# A nanobody against a bacterial thioredoxin-like protein

Our starting design was this nanobody: QLQLVESGGGLVQAGGSMRLSCAASGFTDIYSMGWHRQAPGKQRELVAKIRDDVTIYDDSVKGRFTISRDNTKNTVYLQMNSLKVEDTAVYYCAATVRSDSGLTFYWGQGTQVTVSS

It sat against a bacterial thioredoxin-like fold domain-containing protein: MRALVLYHPNSEHSGQVEDYARDFKRFKGKDLELVSLETREGAHLAELYDVVRYPAVLVIGPDGVMQKIWEAPLMPLMDEVNSYVYDYNRDLARAQLLTISPLNS

Co-folded model of the target and the binder:
């Protein structure tokens, strides 16, 4: 499971993003990767998944399967993001045969 | 019920051609549709994407693959020409729905494309 935030460092939203990621680790015990849109990786992810508003929180499952994207202007509720990370891992472990599937809920 | 159904995969010799289809049902407003692929042991990667008549291709397939859309049937097609062994993968149809809060991704179950030398 990969959870990340696409954002511009040194922007008006950068402090909010960095505080959010720190708080997410503290309150949910899970890492959010901070990915700069000014890097090749960040630009590639934005193009790959049609992200056009920043900051954006992405939850990507195993094998690169995109689950959900939350886009600006507000950071999403931490419980909502955490529910995607928790439910995906639990569902994958129970299914055992789940390879790659659409987001079904 | 939102659903994406792929068809058209199979076995083909290198240099050959193949056409994939993906029918979307239950969707009211699709922002983009496209094809991704996943070879064994690799991450899923974009192949081609169409949004409003704008097409985007991965460099590895540009000039060989063509994506098209039939809006009257909510169906997207991938015409694959000059196929190479490295094109062997499971091909997944994707549809994206945009809302005020962001993007929701829907994926088909995939269709195997195997290119033999």
């Amino acid at each position: 499971m990969r959870a990340l935030v696409l954002y511009h460092p040194n922007s008006e939203h950068s402090g909010q993003v960095e505080d959010y990621a720190r708080d997410f680790k503290r309150f949910k015990g899970k890492d959010l990767e901070l990915v700069s849109l000014e890097t090749r990786e960040g630009a590639h992810l934005a193009e790959l998944y049609d992200v056009v508003r920043y900051p954006a929180v992405l939850v990507i499952g195993p094998d690169g399967v995109m689950q959900k994207i939350w886009e600006a202007p507000l950071m999403p509720l931490m419980d909502e993001v955490n529910s995607y990370v928790y439910d995906y891992n639990r569902d994958l472990a129970r299914a055992q045969l789940l390879t790659i599937s659409p987001l079904n809920s | 019920q939102l659903q994406l159904v792929e068809s058209g995969g199979g076995l083909v010799q290198a240099g050959g051609s193949m056409r994939l289809s993906c029918a979307a049902s239950g969707f009211t407003d699709i922002y983009s549709m496209g094809w991704h692929r996943q070879a064994p042991g690799k991450q899923r990667e974009l192949v081609a994407k169409i949004r409003d008549d704008v097409t985007i291709y991965d460099d590895s397939v540009k000039g060989r693959f063509t994506i098209s859309r039939d809006n009257t049937k909510n169906t997207v097609y991938l015409q694959m020409n000059s196929l190479k062994v490295e094109d062997t993968a499971v091909y997944y149809c994707a549809a994206t729905v945009r809302s005020d809060s962001g993007l929701t991704f829907y994926w088909g179950q995939g269709t195997q494309v195997t290119v033999s030398s």

With both chains numbered sequentially, the binder's CDR3 loop lay along a target strand, making backbone hydrogen bonds to Ile69 and Glu71. All three CDRs converged on target Asp50, while the binder's framework rested on target Leu48 and Val65.

Nothing was measured; structures and binding effects alike were computed predictions. Each mutant was made from the template, the best design so far, and its changes were kept only if it came out ahead.

## 1. Asp100 to Arg

We began in CDR3, where Asp100 only grazed target Ala72. With arginine, predicted binding was greatly reduced. No reliable pose emerged, and so faint an original contact did not explain the loss.

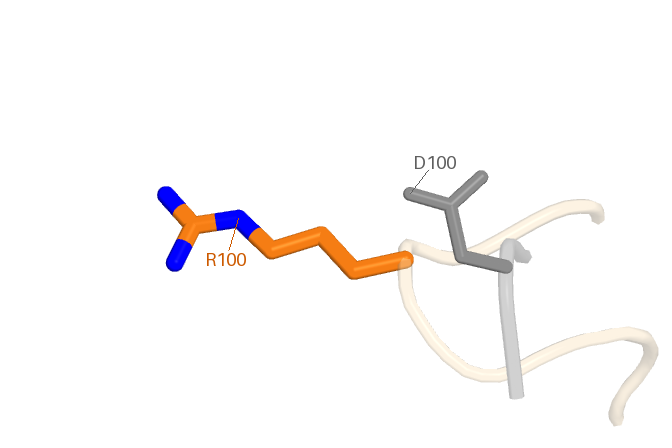
Asp100 to Arg, overlaid on the template's pose, with the old side chain gray and the new orange; target residues, blue elsewhere, were too distant to draw. Dashes in these pictures mark polar contacts in a single prediction; a bond that most other predictions lack is treated as absent in the text.

## 2. Ile56 to Val and Leu103 to Thr

Ile56, in CDR2, brushed target Glu47. Leu103, in CDR3, lay against target Asp50 and Ile69, pairing backbones with the latter. Together the changes were predicted to weaken binding. The pose became uncertain, perhaps because small, polar threonine covered Ile69 poorly, though neither change was isolated.

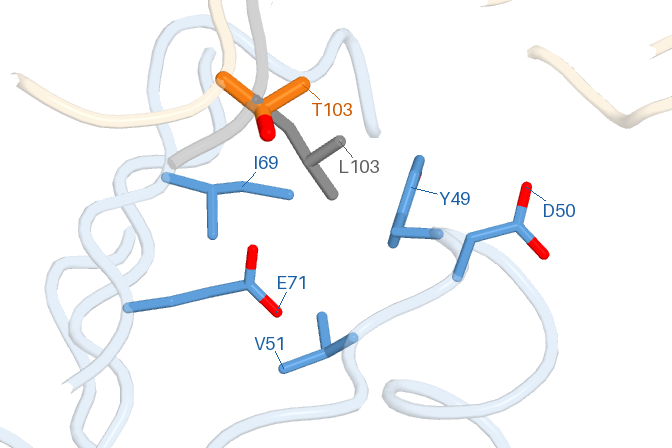
Leu103 to Thr, near target Tyr49, Asp50 and Ile69.

## 3. Thr104 to Glu

Further along CDR3, Thr104 hydrogen-bonded to target Lys68. Glutamate was predicted to be very harmful, leaving no dependable pose. An acid beside a lysine looked reasonable, so the trouble may have been glutamate's length.

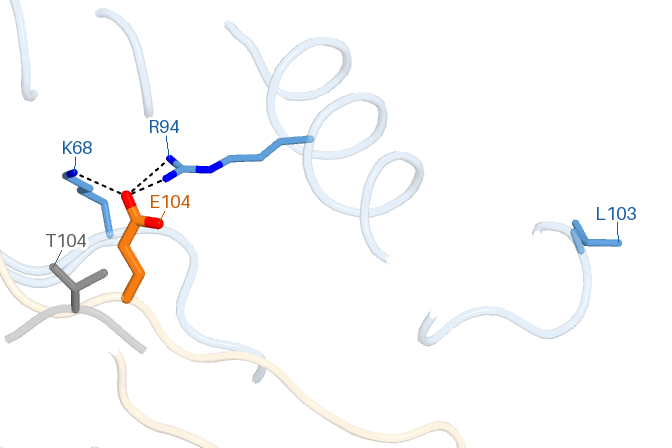
Thr104 to Glu, with target Lys68 and Arg94.

## 4. Ser32 to Tyr and Phe105 to Ile

Ser32, in CDR1, hydrogen-bonded to target Asp50, and Phe105, in CDR3, nestled among target Tyr49, Met66 and Ile69. This mutant came out far behind in the prediction and could not be placed confidently. Tyrosine may have crowded Asp50, or isoleucine underfilled the hydrophobic patch.

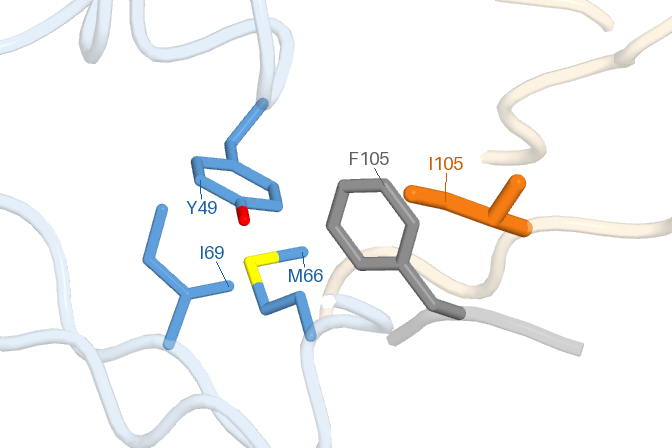
Phe105 to Ile, among target Tyr49, Met66 and Ile69.

## 5. Arg98 to Ile

From CDR3, Arg98 made a hydrogen bond to the target's Asp50 backbone and a salt bridge to its Glu71. Isoleucine was predicted to diminish binding sharply. No convincing pose remained, plausibly because a hydrocarbon side chain could supply neither interaction.

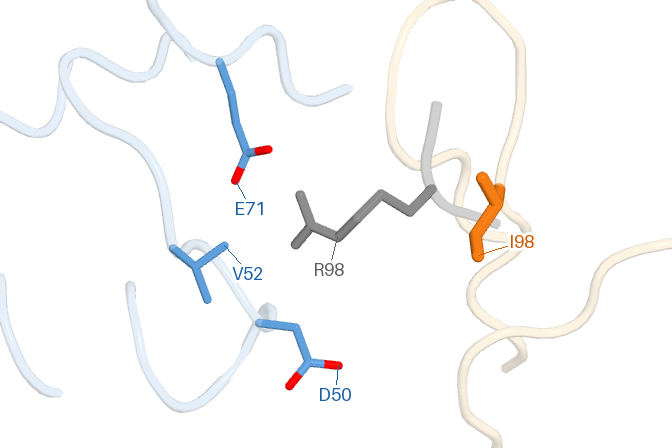
Arg98 to Ile, overlaid on the template's pose beside target Asp50, Val52 and Glu71.

## 6. Asp52 to Gly

Over in CDR2, Asp52 had no lasting contact with the target. Predicted binding was essentially unchanged with glycine, and the template stayed. Glycine found no partner either, suggesting that this side chain mattered little to the interface.

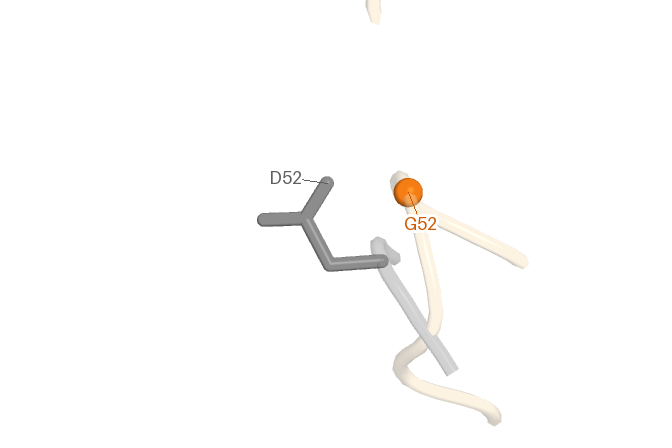
Asp52 to Gly, with no target residue near enough to draw.

## 7. Arg98 to His and Leu103 to Glu

Arg98 linked target Asp50 and Glu71, while Leu103 leaned on target Asp50 and Ile69. Predicted binding was heavily reduced, and the pose was unreliable. Losing a positive charge and adding a negative one probably both suited this acidic patch badly.

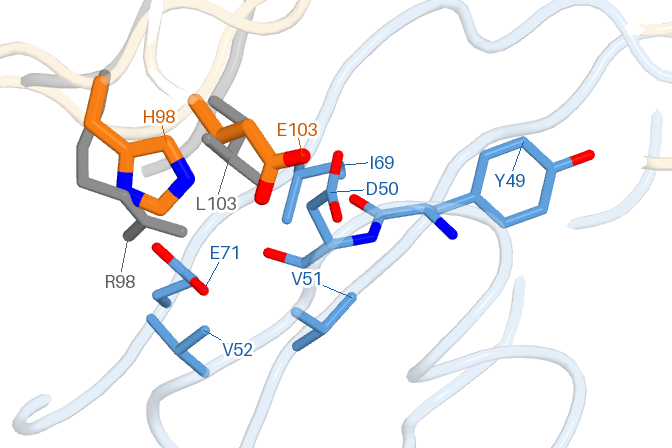
Arg98 to His and Leu103 to Glu, near target Asp50, Ile69 and Glu71.

## 8. Arg98 to Lys and Asp100 to Val

Here the arginine spanning target Asp50 and Glu71 changed along with Asp100, which skimmed target Ala72. The pair was predicted to weaken binding severely, and no trustworthy pose appeared. Lysine kept the charge but may have lacked arginine's reach and forked hydrogen bonding; losing Asp100 could equally have been responsible.

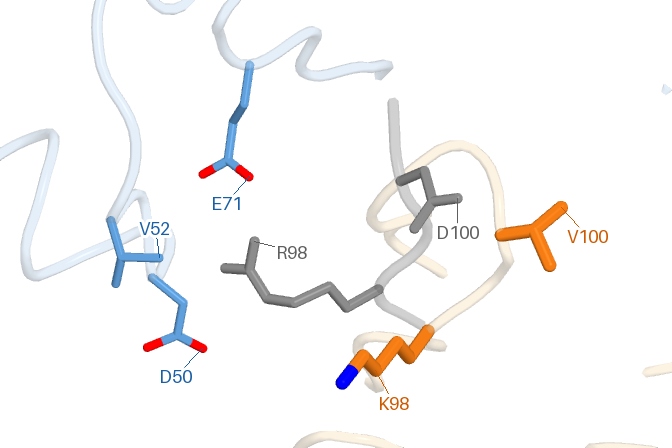
Arg98 to Lys and Asp100 to Val, overlaid on the template's pose near target Asp50 and Glu71.

## 9. Lys49 to His

In CDR2, Lys49 formed a salt bridge with target Asp50 and a hydrogen bond with the target's Glu47 backbone. Histidine fell far behind in the prediction, with its placement in doubt. Shorter and mostly neutral, it probably could not maintain those links.

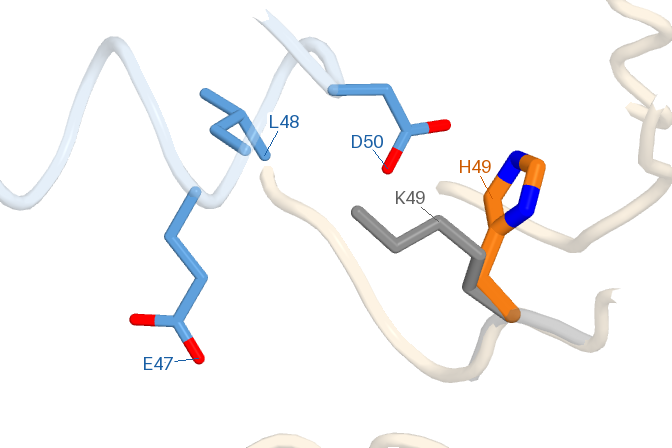
Lys49 to His, overlaid on the template's pose beside target Glu47, Leu48 and Asp50.

## 10. Gly102 to Asp

Gly102, in CDR3, scarcely met target Ile69 and Glu71. Aspartate was predicted to be harmless, without displacing the template. It lay against target Lys68 and Trp70 and salt-bridged to the lysine, but binder Leu103 lost contact with target Asp50. The cost of partly burying a charge may have offset the gain.

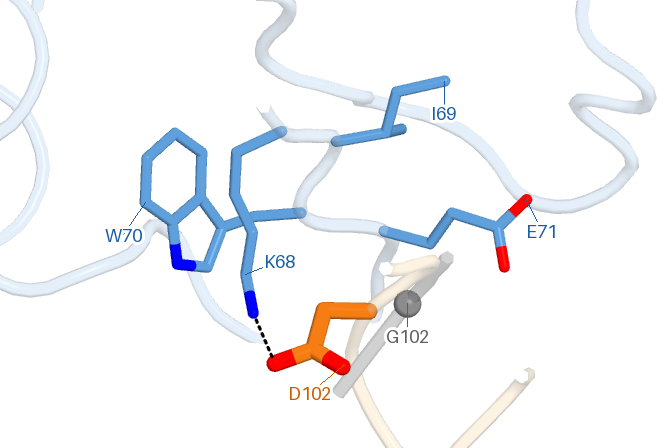
Gly102 to Asp, beside target Lys68 and Trp70.

## 11. Gly102 to Arg and Leu103 to Val

The same lightly engaged glycine changed together with Leu103, which covered target Asp50 and Ile69. Predicted binding was reduced. Arginine touched target Trp70 and salt-bridged to target Glu80, but pressed its charge near target Lys68. Valine held Ile69 and lost Asp50. Repulsion or thinner packing could have accounted for the result.

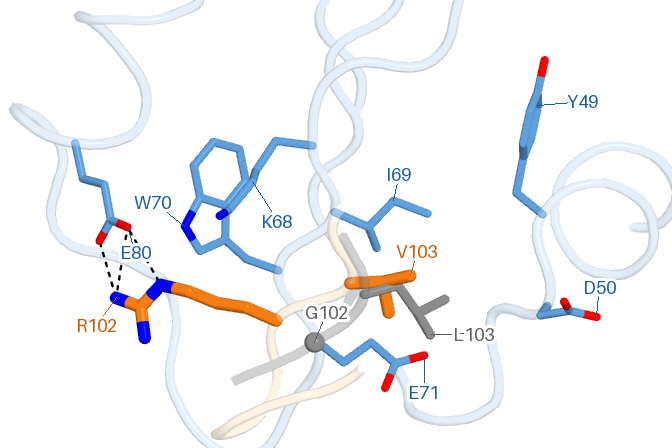
Gly102 to Arg and Leu103 to Val, with target Lys68, Ile69, Trp70 and Glu80.

## 12. Arg98 to Gly

This change removed the side chain connecting target Asp50 and Glu71. It was predicted to be highly harmful, and the pose was unresolved. Every mutant lacking Arg98 had fared similarly, suggesting that it anchored the loop.

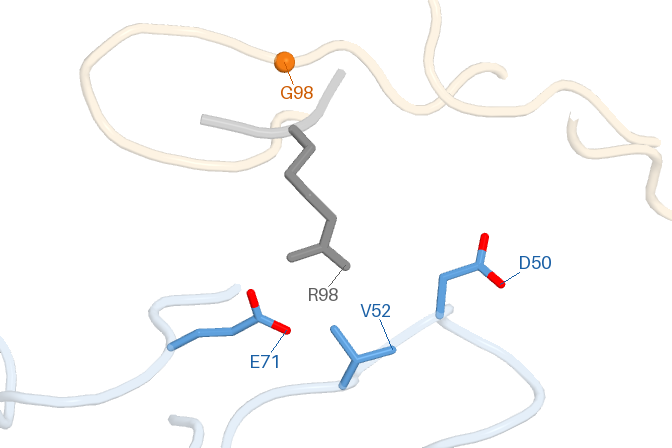
Arg98 to Gly, overlaid on the template's pose by target Asp50, Val52 and Glu71.

## 13. Ser101 to Asn and Gly102 to Ser

In CDR3, Ser101 paired backbones with target Glu71, and Gly102 grazed target Ile69 and Glu71. Predicted binding was improved, and this became the template. Asn101 kept the backbone bond and Ser102 settled against target Trp70, although binder Leu103 left target Asp50. The new packing or a less flexible loop may have helped, but neither change could be credited alone.

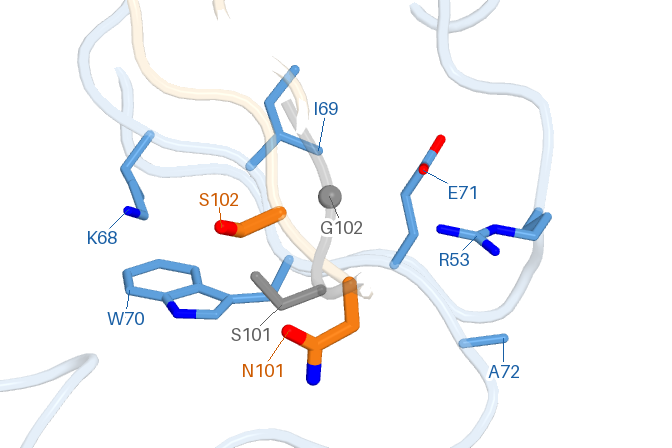
Ser101 to Asn and Gly102 to Ser, near target Trp70 and Glu71.

## 14. Ser102 to Phe

The new Ser102 rested on target Trp70. Phenylalanine was predicted to diminish binding. Its ring reached target Lys68 too, but the pose shifted. Binder Thr96 and Leu103 gained contact with target Asp50, while binder Thr104 and Trp107 lost hydrogen bonds to target Lys68 and Met66, respectively. The rigid ring apparently pushed the binder off its seat.

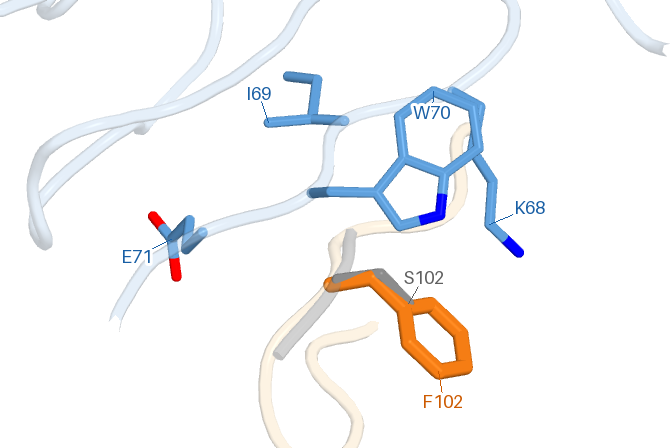
Ser102 to Phe, beside target Lys68 and Trp70.

## 15. Ile56 to Asn and Asn101 to Phe

Ile56 hardly reached target Glu47, and Asn101 held target Glu71 through its backbone. Predicted binding was about unchanged, so neither change was kept. Asn56 hydrogen-bonded to Glu47, and Phe101 retained the backbone bond while meeting target Pro73. Why these added contacts brought no gain was unclear.

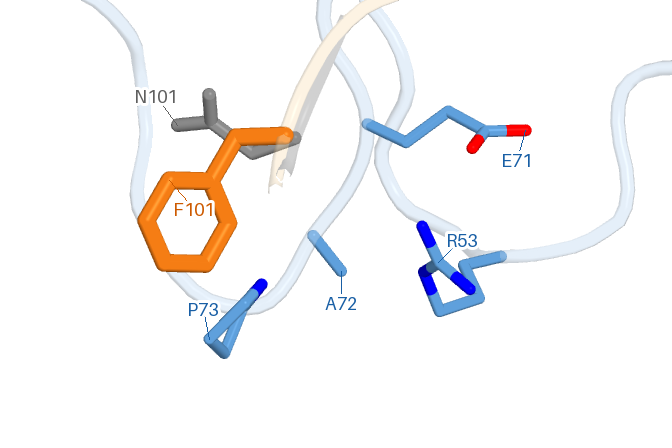
Asn101 to Phe, near target Glu71 and Pro73.

## 16. Ser32 to Val

In this template, Ser32 only brushed target Asp50. Valine was predicted to boost binding and was carried forward. Its contact was just as light, leaving the gain unexplained, though a branched side chain might have steadied CDR1.

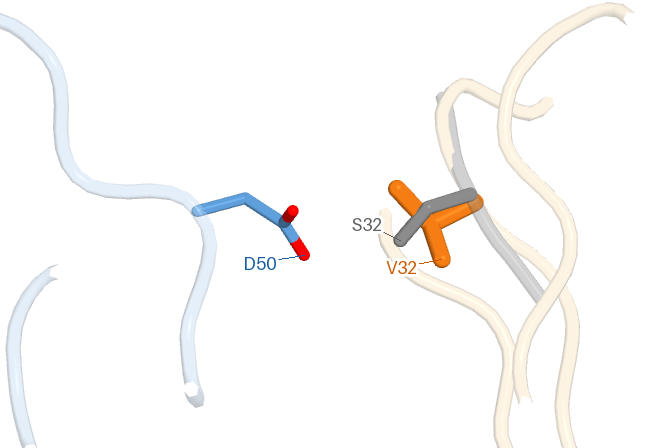
Ser32 to Val, beside target Asp50.

## 17. Arg51 to Pro and Asn101 to Ile

Arg51, in CDR2, salt-bridged to target Asp50, while Asn101 paired backbones with target Glu71. The mutant came out far behind in the prediction. Proline made no steady contact, although Ile101 kept the backbone bond and binder Ser102 gained a hydrogen bond to target Lys68. The lost bridge or proline's rigidity seemed the likelier cause, but isoleucine could have contributed.

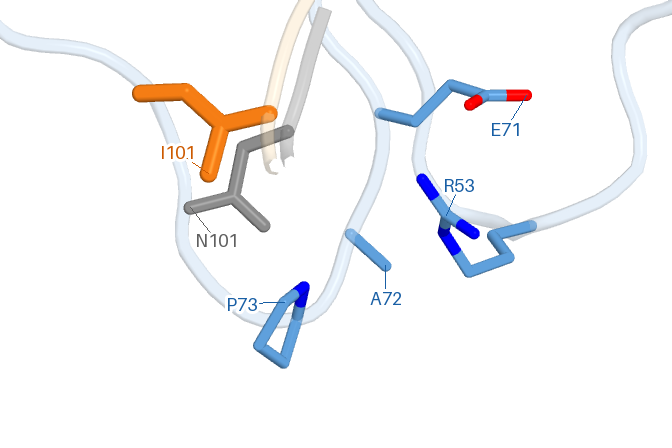
Asn101 to Ile, near target Arg53, Glu71 and Pro73.

## 18. Thr104 to Asp

Thr104 now both hydrogen-bonded to and lay against target Lys68. Aspartate was predicted to strengthen binding and entered the template. It formed a salt bridge with Lys68, and binder Val32 closed onto target Asp50, though binder Gln43 and Phe105 lost their respective links to target Gly64 and Gln67. Aspartate may have placed its charge better than the longer glutamate, which had, however, been tried on an earlier template.

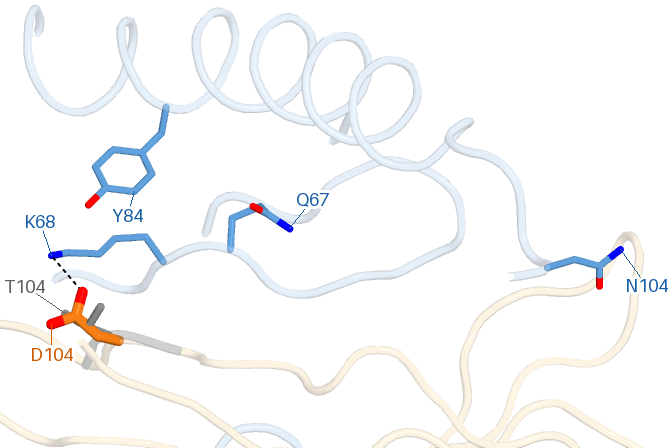
Thr104 to Asp, with target Gln67, Lys68 and Tyr84.

## 19. Ser102 to Leu and Leu103 to Tyr

Ser102 touched target Trp70, and Leu103 held target Ile69 by backbone and side chain. The changes were predicted to weaken binding greatly. No credible pose survived, perhaps because two bulkier neighbors disrupted the strand pairing.

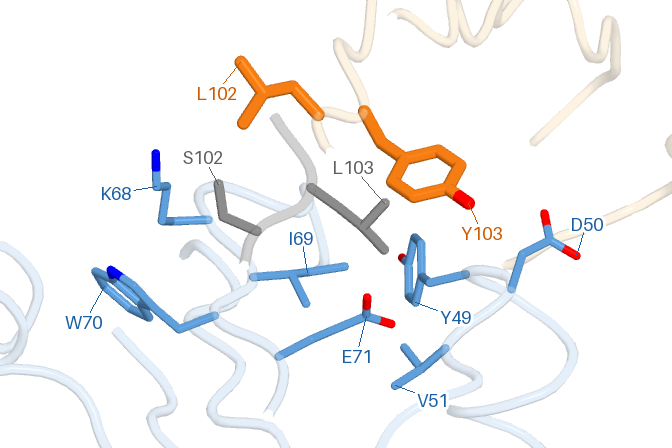
Ser102 to Leu and Leu103 to Tyr, near target Tyr49, Ile69 and Trp70.

## What this target wanted

The best design was this one: QLQLVESGGGLVQAGGSMRLSCAASGFTDIYVMGWHRQAPGKQRELVAKIRDDVTIYDDSVKGRFTISRDNTKNTVYLQMNSLKVEDTAVYYCAATVRSDNSLDFYWGQGTQVTVSS

It carried Ser32 to Val, Ser101 to Asn, Gly102 to Ser and Thr104 to Asp, and came out far ahead of the start in the prediction, with a confidently modelled interface.

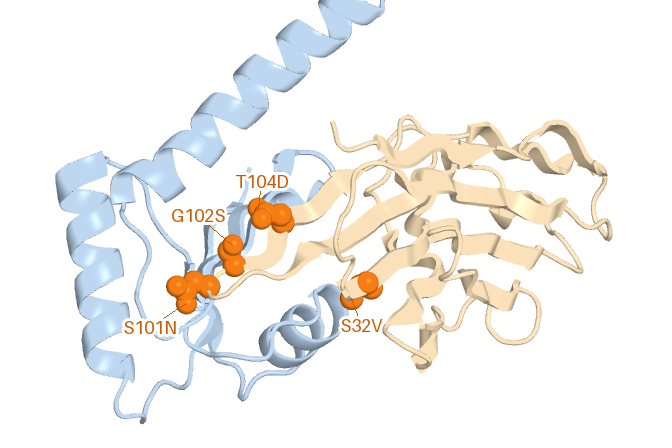
The final complex, with the target pale blue, the binder pale orange and the changed side chains as orange spheres.

The predictions favored positive side chains around target Asp50 and Glu71, supplied by binder Lys49, Arg51 and Arg98, with a compact valine at 32. They favored CDR3 pairing with the target strand through positions 101 and 103, a small serine at 102 against target Trp70, and a short acid at 104 facing target Lys68. Binder Leu103, Phe105 and Trp107 provided hydrophobic cover for target Tyr49, Val65, Met66 and Ile69.

They disfavored replacing those positive anchors, putting glutamate at 104 or putting phenylalanine at 102. Mutants that replaced binder Asp100, Leu103 or Phe105 also fell behind, although mostly alongside other changes, so that warning was less certain.